The starting design is a 68-residue minibinder that lays two helices against a mostly helical surface on the ATP-cone domain of the transcriptional repressor NrdR from Lactobacillus delbrueckii subsp. bulgaricus.

Starting design: ETTKEEIRDTEDLLEIAKREYKELQKLGKKFPGDKKIQKRLGIYERVIKSSREELVELFALYAAEDNQ

Target: LLVIKNDGTREAFSREKILNGVAAACQKRPVTSEQLNKLVDNVENRIRAKGVSEIYSKEIGELVMDQLADIDDVAYIRFASIYRQFTDMSS

On the binder's second helix, Ile43, Tyr44 and Val47 cover a largely hydrophobic patch around the target's Tyr76 and Ile77. Beside them, the binder's Lys36, Lys39, Arg40 and Arg46 face an acidic strip made of the target's Glu62, Asp66, Asp70 and Asp73. From the first helix, Leu13 rests on the target's Val74 and Ile77, while Glu20 reaches the target's Ser81 and Arg84.

All structures and outcomes here are computed predictions, not laboratory measurements. Each step mutates the binder, starting from the best design so far, and is compared with that design.

## Step 1: Asp66

What does Asp66→Gly do in a binder loop that has no lasting contact with the target? The variant scores above the starting design and is carried forward. Glycine makes no steady contact either, so the interface does not explain the gain. Removing a negative charge may help against an acidic site.

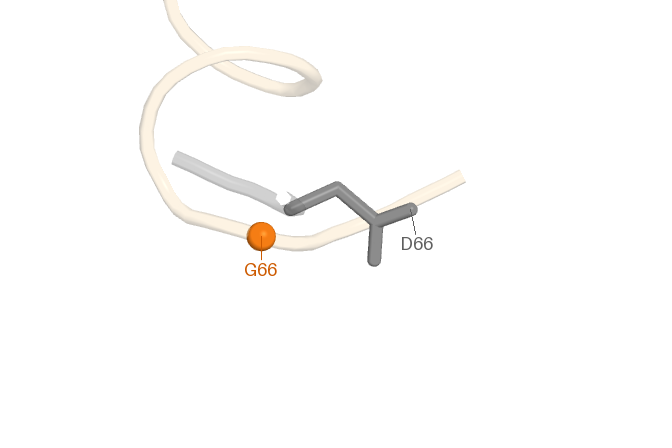
The binder's Asp66→Gly, with the old side chain gray and the new residue orange; target residues, blue in close-ups, are too distant to appear here. In every panel, a dashed line is a polar contact in that particular model; the text counts only contacts that most of the models share.

## Step 2: Ile16 and Glu54

The binder's Ile16 grazes the target's Ile77 and Ser81, while Glu54 on the second helix has no steady partner. How does Ile16→Thr + Glu54→Arg fare? The pair is predicted to impair binding and is dropped. Threonine keeps the same light touch and arginine finds no partner, so the contacts do not reveal which mutation is responsible.

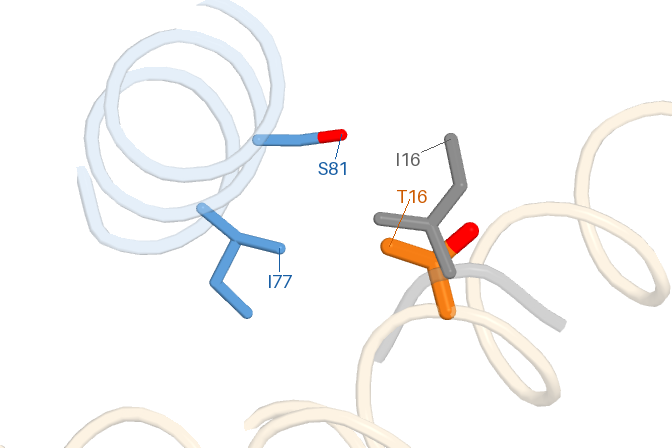
Ile16→Thr beside the target's Ile77 and Ser81.

## Step 3: Arg52

Does Arg52→Lys matter at a second-helix position that does not engage the target? The variant scores about the same, and arginine stays. Lysine also forms no lasting contact, and exchanging one long, positive side chain for another probably disturbs little.

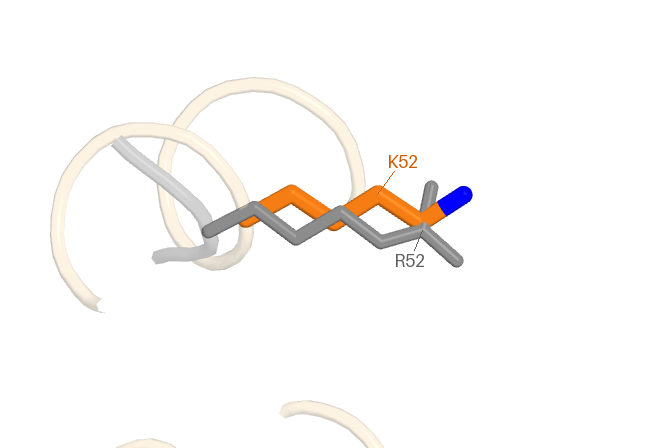
Arg52→Lys, with no target residue near enough to show.

## Step 4: Ile16

What happens with Ile16→Thr alone, where isoleucine brushes the target's Ile77 and Ser81? Predicted binding is essentially unchanged, and isoleucine is retained. Threonine brushes the same residues, so this fringe position seems to tolerate a smaller, polar group. The loss in step 2 therefore probably came from Glu54→Arg or from the combination.

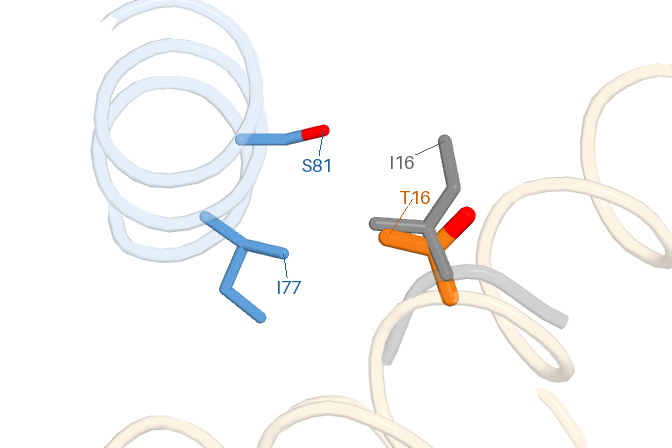
Ile16→Thr with the target's Ile77 and Ser81.

## Step 5: Arg46 and Val47

On the binder's second helix, Arg46 forms a salt bridge with the target's Asp73, and Val47 sits against the target's Asp73 and Ile77. What follows from Arg46→His + Val47→Ala? The variant scores far below the best design so far and is discarded. It cannot be placed reliably on the target. Mostly neutral histidine would likely weaken the charge pairing, and alanine would cover less surface, but their effects cannot be separated.

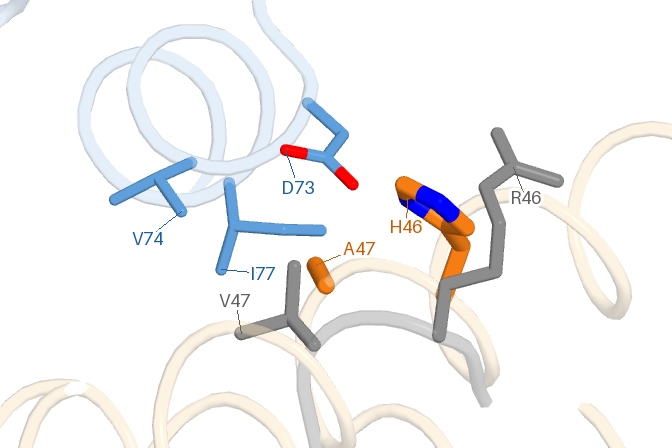
Arg46→His + Val47→Ala near the target's Asp73, Val74 and Ile77.

## Step 6: Glu5 and Lys39

The binder's Glu5, on the first helix, has no steady target contact, whereas its Lys39 pairs with the target's Asp70. How does Glu5→Val + Lys39→Ser compare? It is expected to reduce affinity and is not kept. Neither new residue holds on to the target. The lost salt bridge is the likeliest cause, though valine, a poor helix former, may contribute.

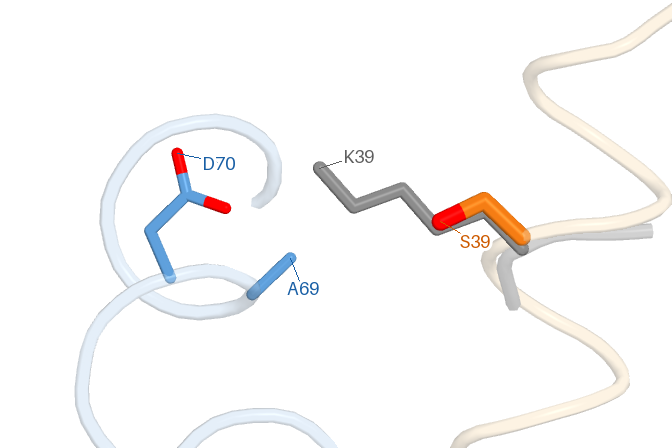
Lys39→Ser beside the target's Ala69 and Asp70.

## Step 7: Arg46 and Val47

What about Arg46→Glu + Val47→His, replacing the arginine paired with the target's Asp73 and the valine lying on the target's Asp73 and Ile77? This pair is predicted to destabilize the complex greatly and is set aside. Glutamate finds no partner, while histidine touches the target's Ile77. That isoleucine gains contact with the binder's Ala17 but loses the binder's Ile43, and the binder's Arg40 loses its hydrogen bond to the target's Tyr76. Charge repulsion and a bulky ring may both unsettle the packing.

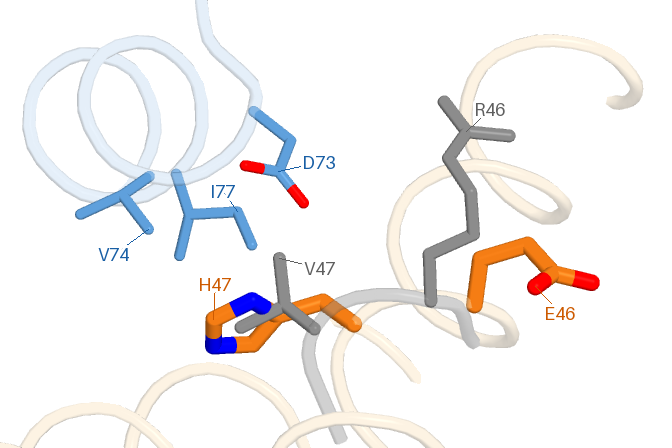
Arg46→Glu + Val47→His with the target's Asp73, Val74 and Ile77.

## Step 8: Glu1

In the best design so far, Glu1 at the binder's tip leans on the target's loop residue Lys28 and forms a salt bridge with it. What does Glu1→Ser do? It is predicted to improve binding and is carried forward. Serine only skims that lysine, so the contacts do not account for the gain. An exposed salt bridge between loops may be worth little, and the binder again sheds a negative charge.

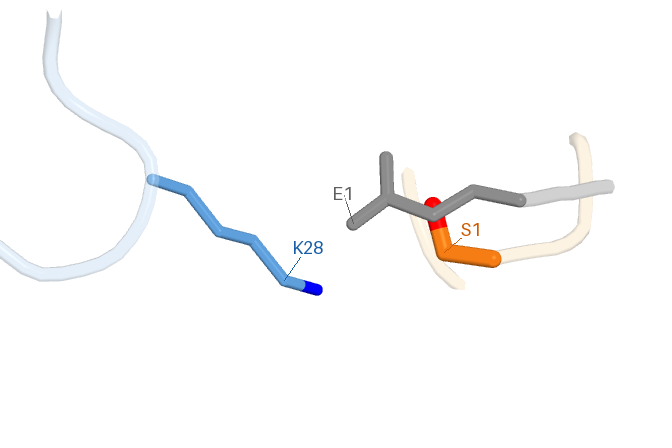
Glu1→Ser next to the target's Lys28.

## Step 9: Ile16 and Lys39

The binder's Ile16 lightly touches the target's Ile77 and Ser81, and the binder's Lys39 bridges to the target's Asp70. Where does Ile16→Gly + Lys39→Arg land? It is inferior by the score and is left behind. Glycine loses touch with the target. Arginine keeps the bridge and adds contact with the target's Ala69, while the binder's Val47 reaches the target's Val74. Glycine may loosen the first helix, although neither mutation is tested alone.

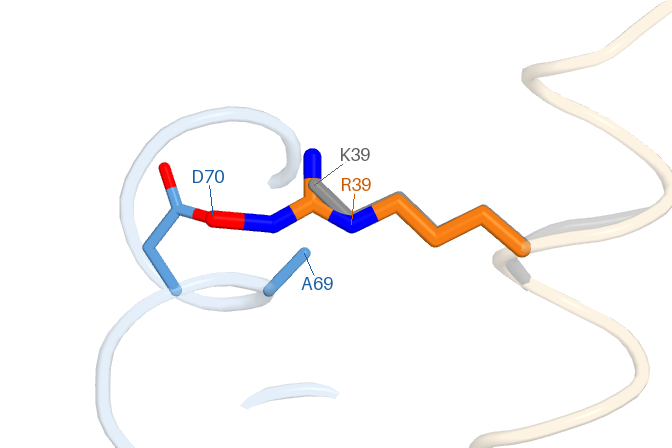
Lys39→Arg near the target's Ala69 and Asp70.

## Step 10: Leu13 and Glu20

On the binder's first helix, Leu13 now rests on the target's Val74, and Glu20 pairs with the target's Arg84. What comes of Leu13→Tyr + Glu20→Lys? The pair is expected to reduce affinity sharply and is rejected. No dependable binding arrangement emerges. Tyrosine may be too large for the space, and lysine would face a like charge; either could be responsible.

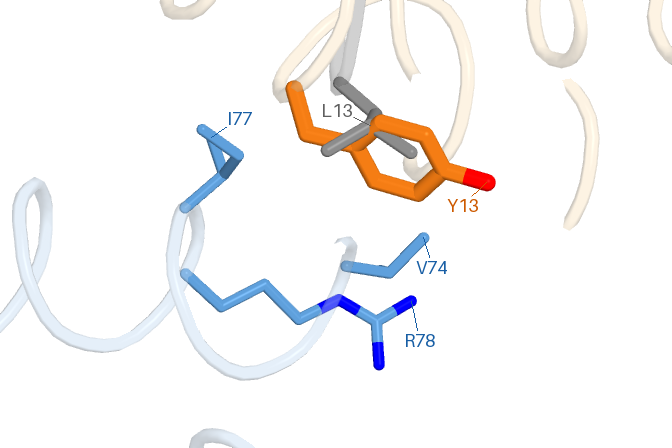
Leu13→Tyr with the target's Val74, Ile77 and Arg78.

## Step 11: Lys49

Lys49 lies in the binder's second helix without a steady target partner. Does Lys49→Pro make a difference? The variant scores far below the best design so far, so lysine stays. Proline makes no lasting contact either, yet the binder shifts on the target. Lacking a backbone amide hydrogen, proline probably distorts the helix that carries most of the interface.

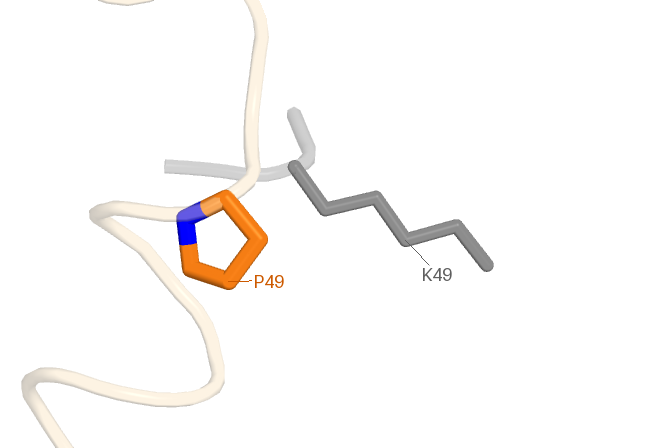
Lys49→Pro, with no target residue within drawing range.

## Step 12: Ala17

Ala17, on the binder's first helix, only just reaches the target's Ile77. How does Ala17→Ile turn out? It is predicted to impair binding and is not adopted. The new side chain does press against the target's Ile77, and the binder's Val47 picks up the target's Val74. These added contacts do not explain the loss, but a bulkier residue may strain the surrounding packing.

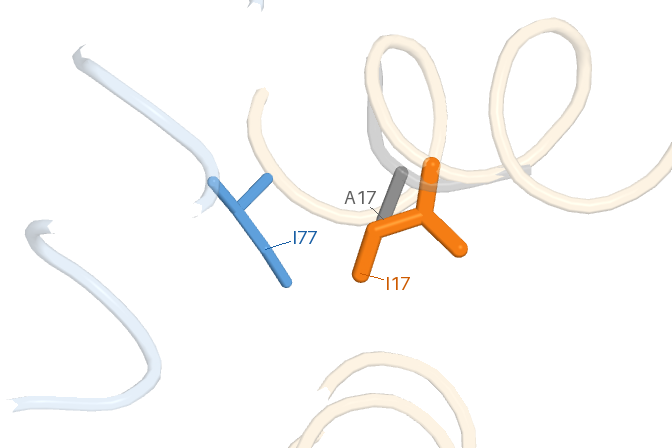
Ala17→Ile beside the target's Ile77.

## Step 13: Ser1 and Ala17

The binder's Ser1 and Ala17 make glancing contact with the target's Lys28 and Ile77, respectively. What is the effect of Ser1→Asp + Ala17→Gln? The variant is far inferior by the score and is dropped. Its position on the target is uncertain. Glutamine may crowd a polar group into a hydrophobic spot, and aspartate restores the charge removed in step 8, so both are suspects.

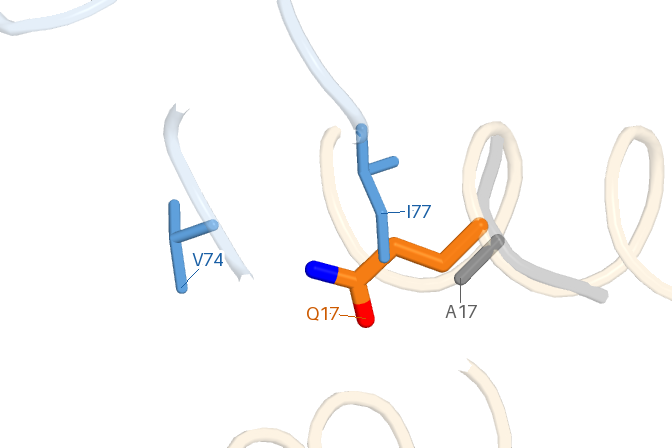
Ala17→Gln near the target's Val74 and Ile77, with the variant laid onto the earlier design's pose.

## Step 14: Ile43

The binder's Ile43 nestles among the target's Ala69, Asp73, Tyr76 and Ile77. What does trimming one carbon with Ile43→Val do? The mutation is predicted to destabilize the complex, and isoleucine remains. Valine touches the same residues, so no missing partner explains the result. It probably fills the space less snugly.

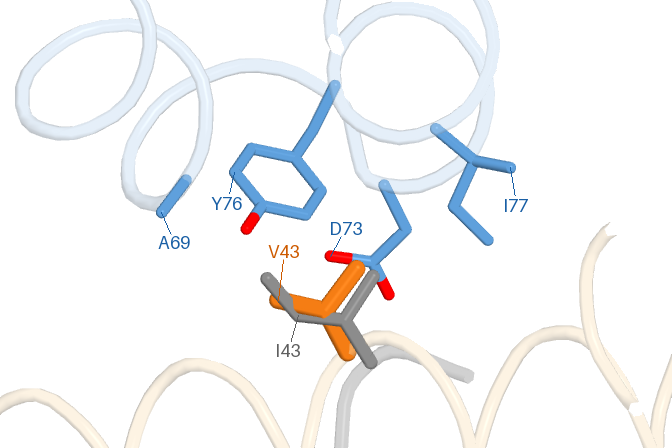
Ile43→Val among the target's Ala69, Asp73, Tyr76 and Ile77.

## Step 15: Ile16 and Ile43

How does the binder respond to Ile16→Val + Ile43→Glu? The first isoleucine skims the target's Ile77 and Ser81, and the second sits among the target's Ala69, Asp73, Tyr76 and Ile77. The pair is predicted to impair binding severely and is discarded. No trustworthy placement is found. Since position 16 tolerated threonine, the likelier cause is glutamate, whose charge would be buried beside the target's Asp73.

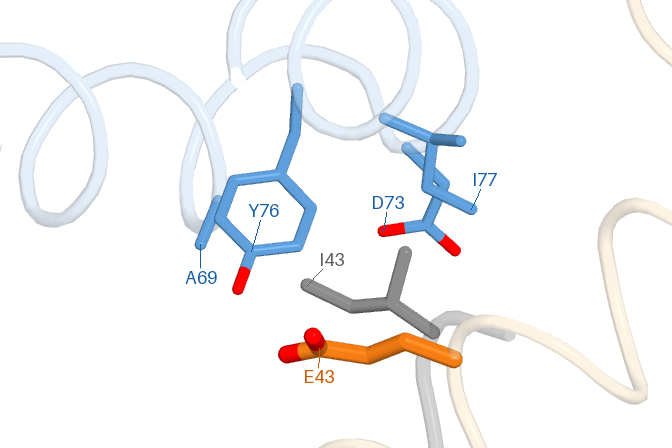
Ile43→Glu with the target's Ala69, Asp73, Tyr76 and Ile77.

## Step 16: Arg40

The binder's Arg40 forms salt bridges with the target's Glu62 and Asp66, and both lies against and hydrogen-bonds to the target's Tyr76. What does Arg40→Phe bring? It scores below the best design so far and is not kept. The ring meets the target's Ala69 and Tyr76, but this packing apparently cannot repay the lost salt bridges and hydrogen bond.

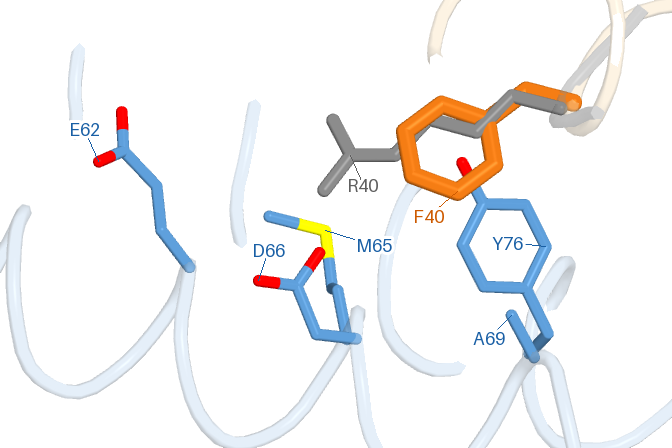
Arg40→Phe near the target's Glu62, Met65, Asp66, Ala69 and Tyr76.

## Step 17: Leu13

What happens when Leu13→Ala shortens the side chain resting on the target's Val74? The mutation is expected to reduce affinity greatly, so leucine stays. The binder no longer settles into a reliable position. Because alanine suits helices well, the likely cause is lost hydrophobic bulk, whether against the target or between the binder's own helices.

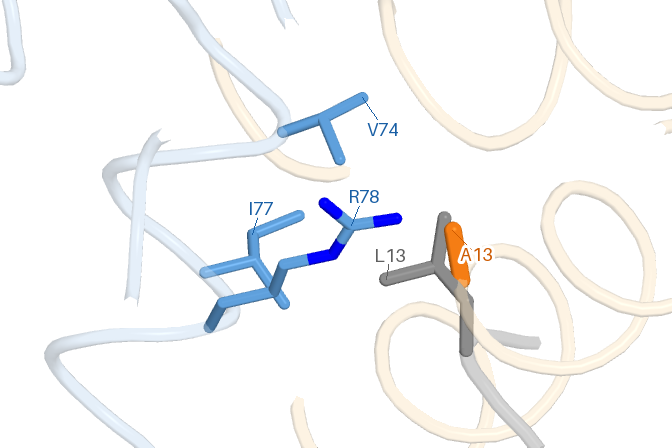
Leu13→Ala beside the target's Val74, Ile77 and Arg78.

## Step 18: Glu20 and Ala64

The binder's Glu20 pairs with the target's Arg84, while Ala64, late in the second helix, has no steady contact. How does Glu20→Asp + Ala64→Arg fare? It is predicted to stabilize the complex and is carried forward. Aspartate keeps the salt bridge, and arginine finds no partner. The binder's Ala17 now settles on the target's Ile77, and the binder's Val47 on the target's Val74. The shorter acid may draw the helices closer to the target, or the added positive charge may help; neither mutation can be credited alone.

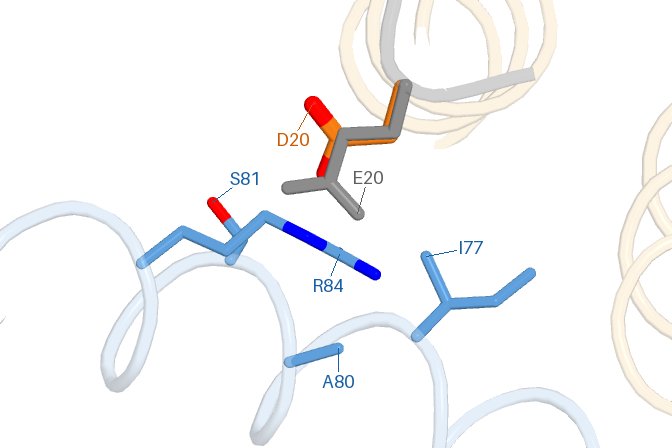
Glu20→Asp with the target's Ile77, Ala80, Ser81 and Arg84.

## What the predictions favor

The best design overall carries Glu1→Ser + Glu20→Asp + Ala64→Arg + Asp66→Gly and scores far above the start. Its interface is confidently predicted and also includes a hydrogen bond from the binder's Arg19 to the target's Ser81.

Final design: STTKEEIRDTEDLLEIAKRDYKELQKLGKKFPGDKKIQKRLGIYERVIKSSREELVELFALYAREGNQ

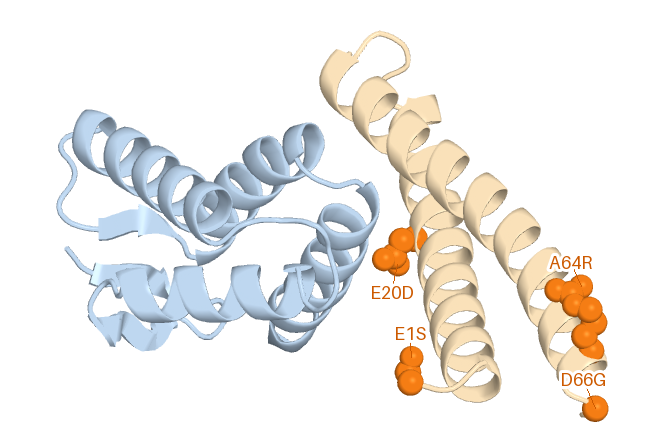
The whole final complex, with the target pale blue, the binder pale orange and the side chains that differ from the start as orange spheres.

The predictions favor a closely fitted hydrophobic center over the target's Val74, Tyr76 and Ile77. On the binder, that means leucine at 13, isoleucine at 43 and a small alanine at 17, alongside Val47, changed only in pairs, and Tyr44, never varied.

Around this center, they favor complementary charges. The binder's Arg40, with Lys39, Arg46 and the untested Lys36, meets the target's acidic strip, while an acid at binder position 20 meets the target's Arg84. Every improvement also made the binder less negative, although the loss with Glu54→Arg in step 2 shows that this is no general rule.

The predictions argue against shrinking the binder's Leu13 or Ile43, enlarging its Ala17, burying charge in the center, giving up salt bridges to the acidic strip, or putting proline into an interface helix, even where the side chain does not touch the target.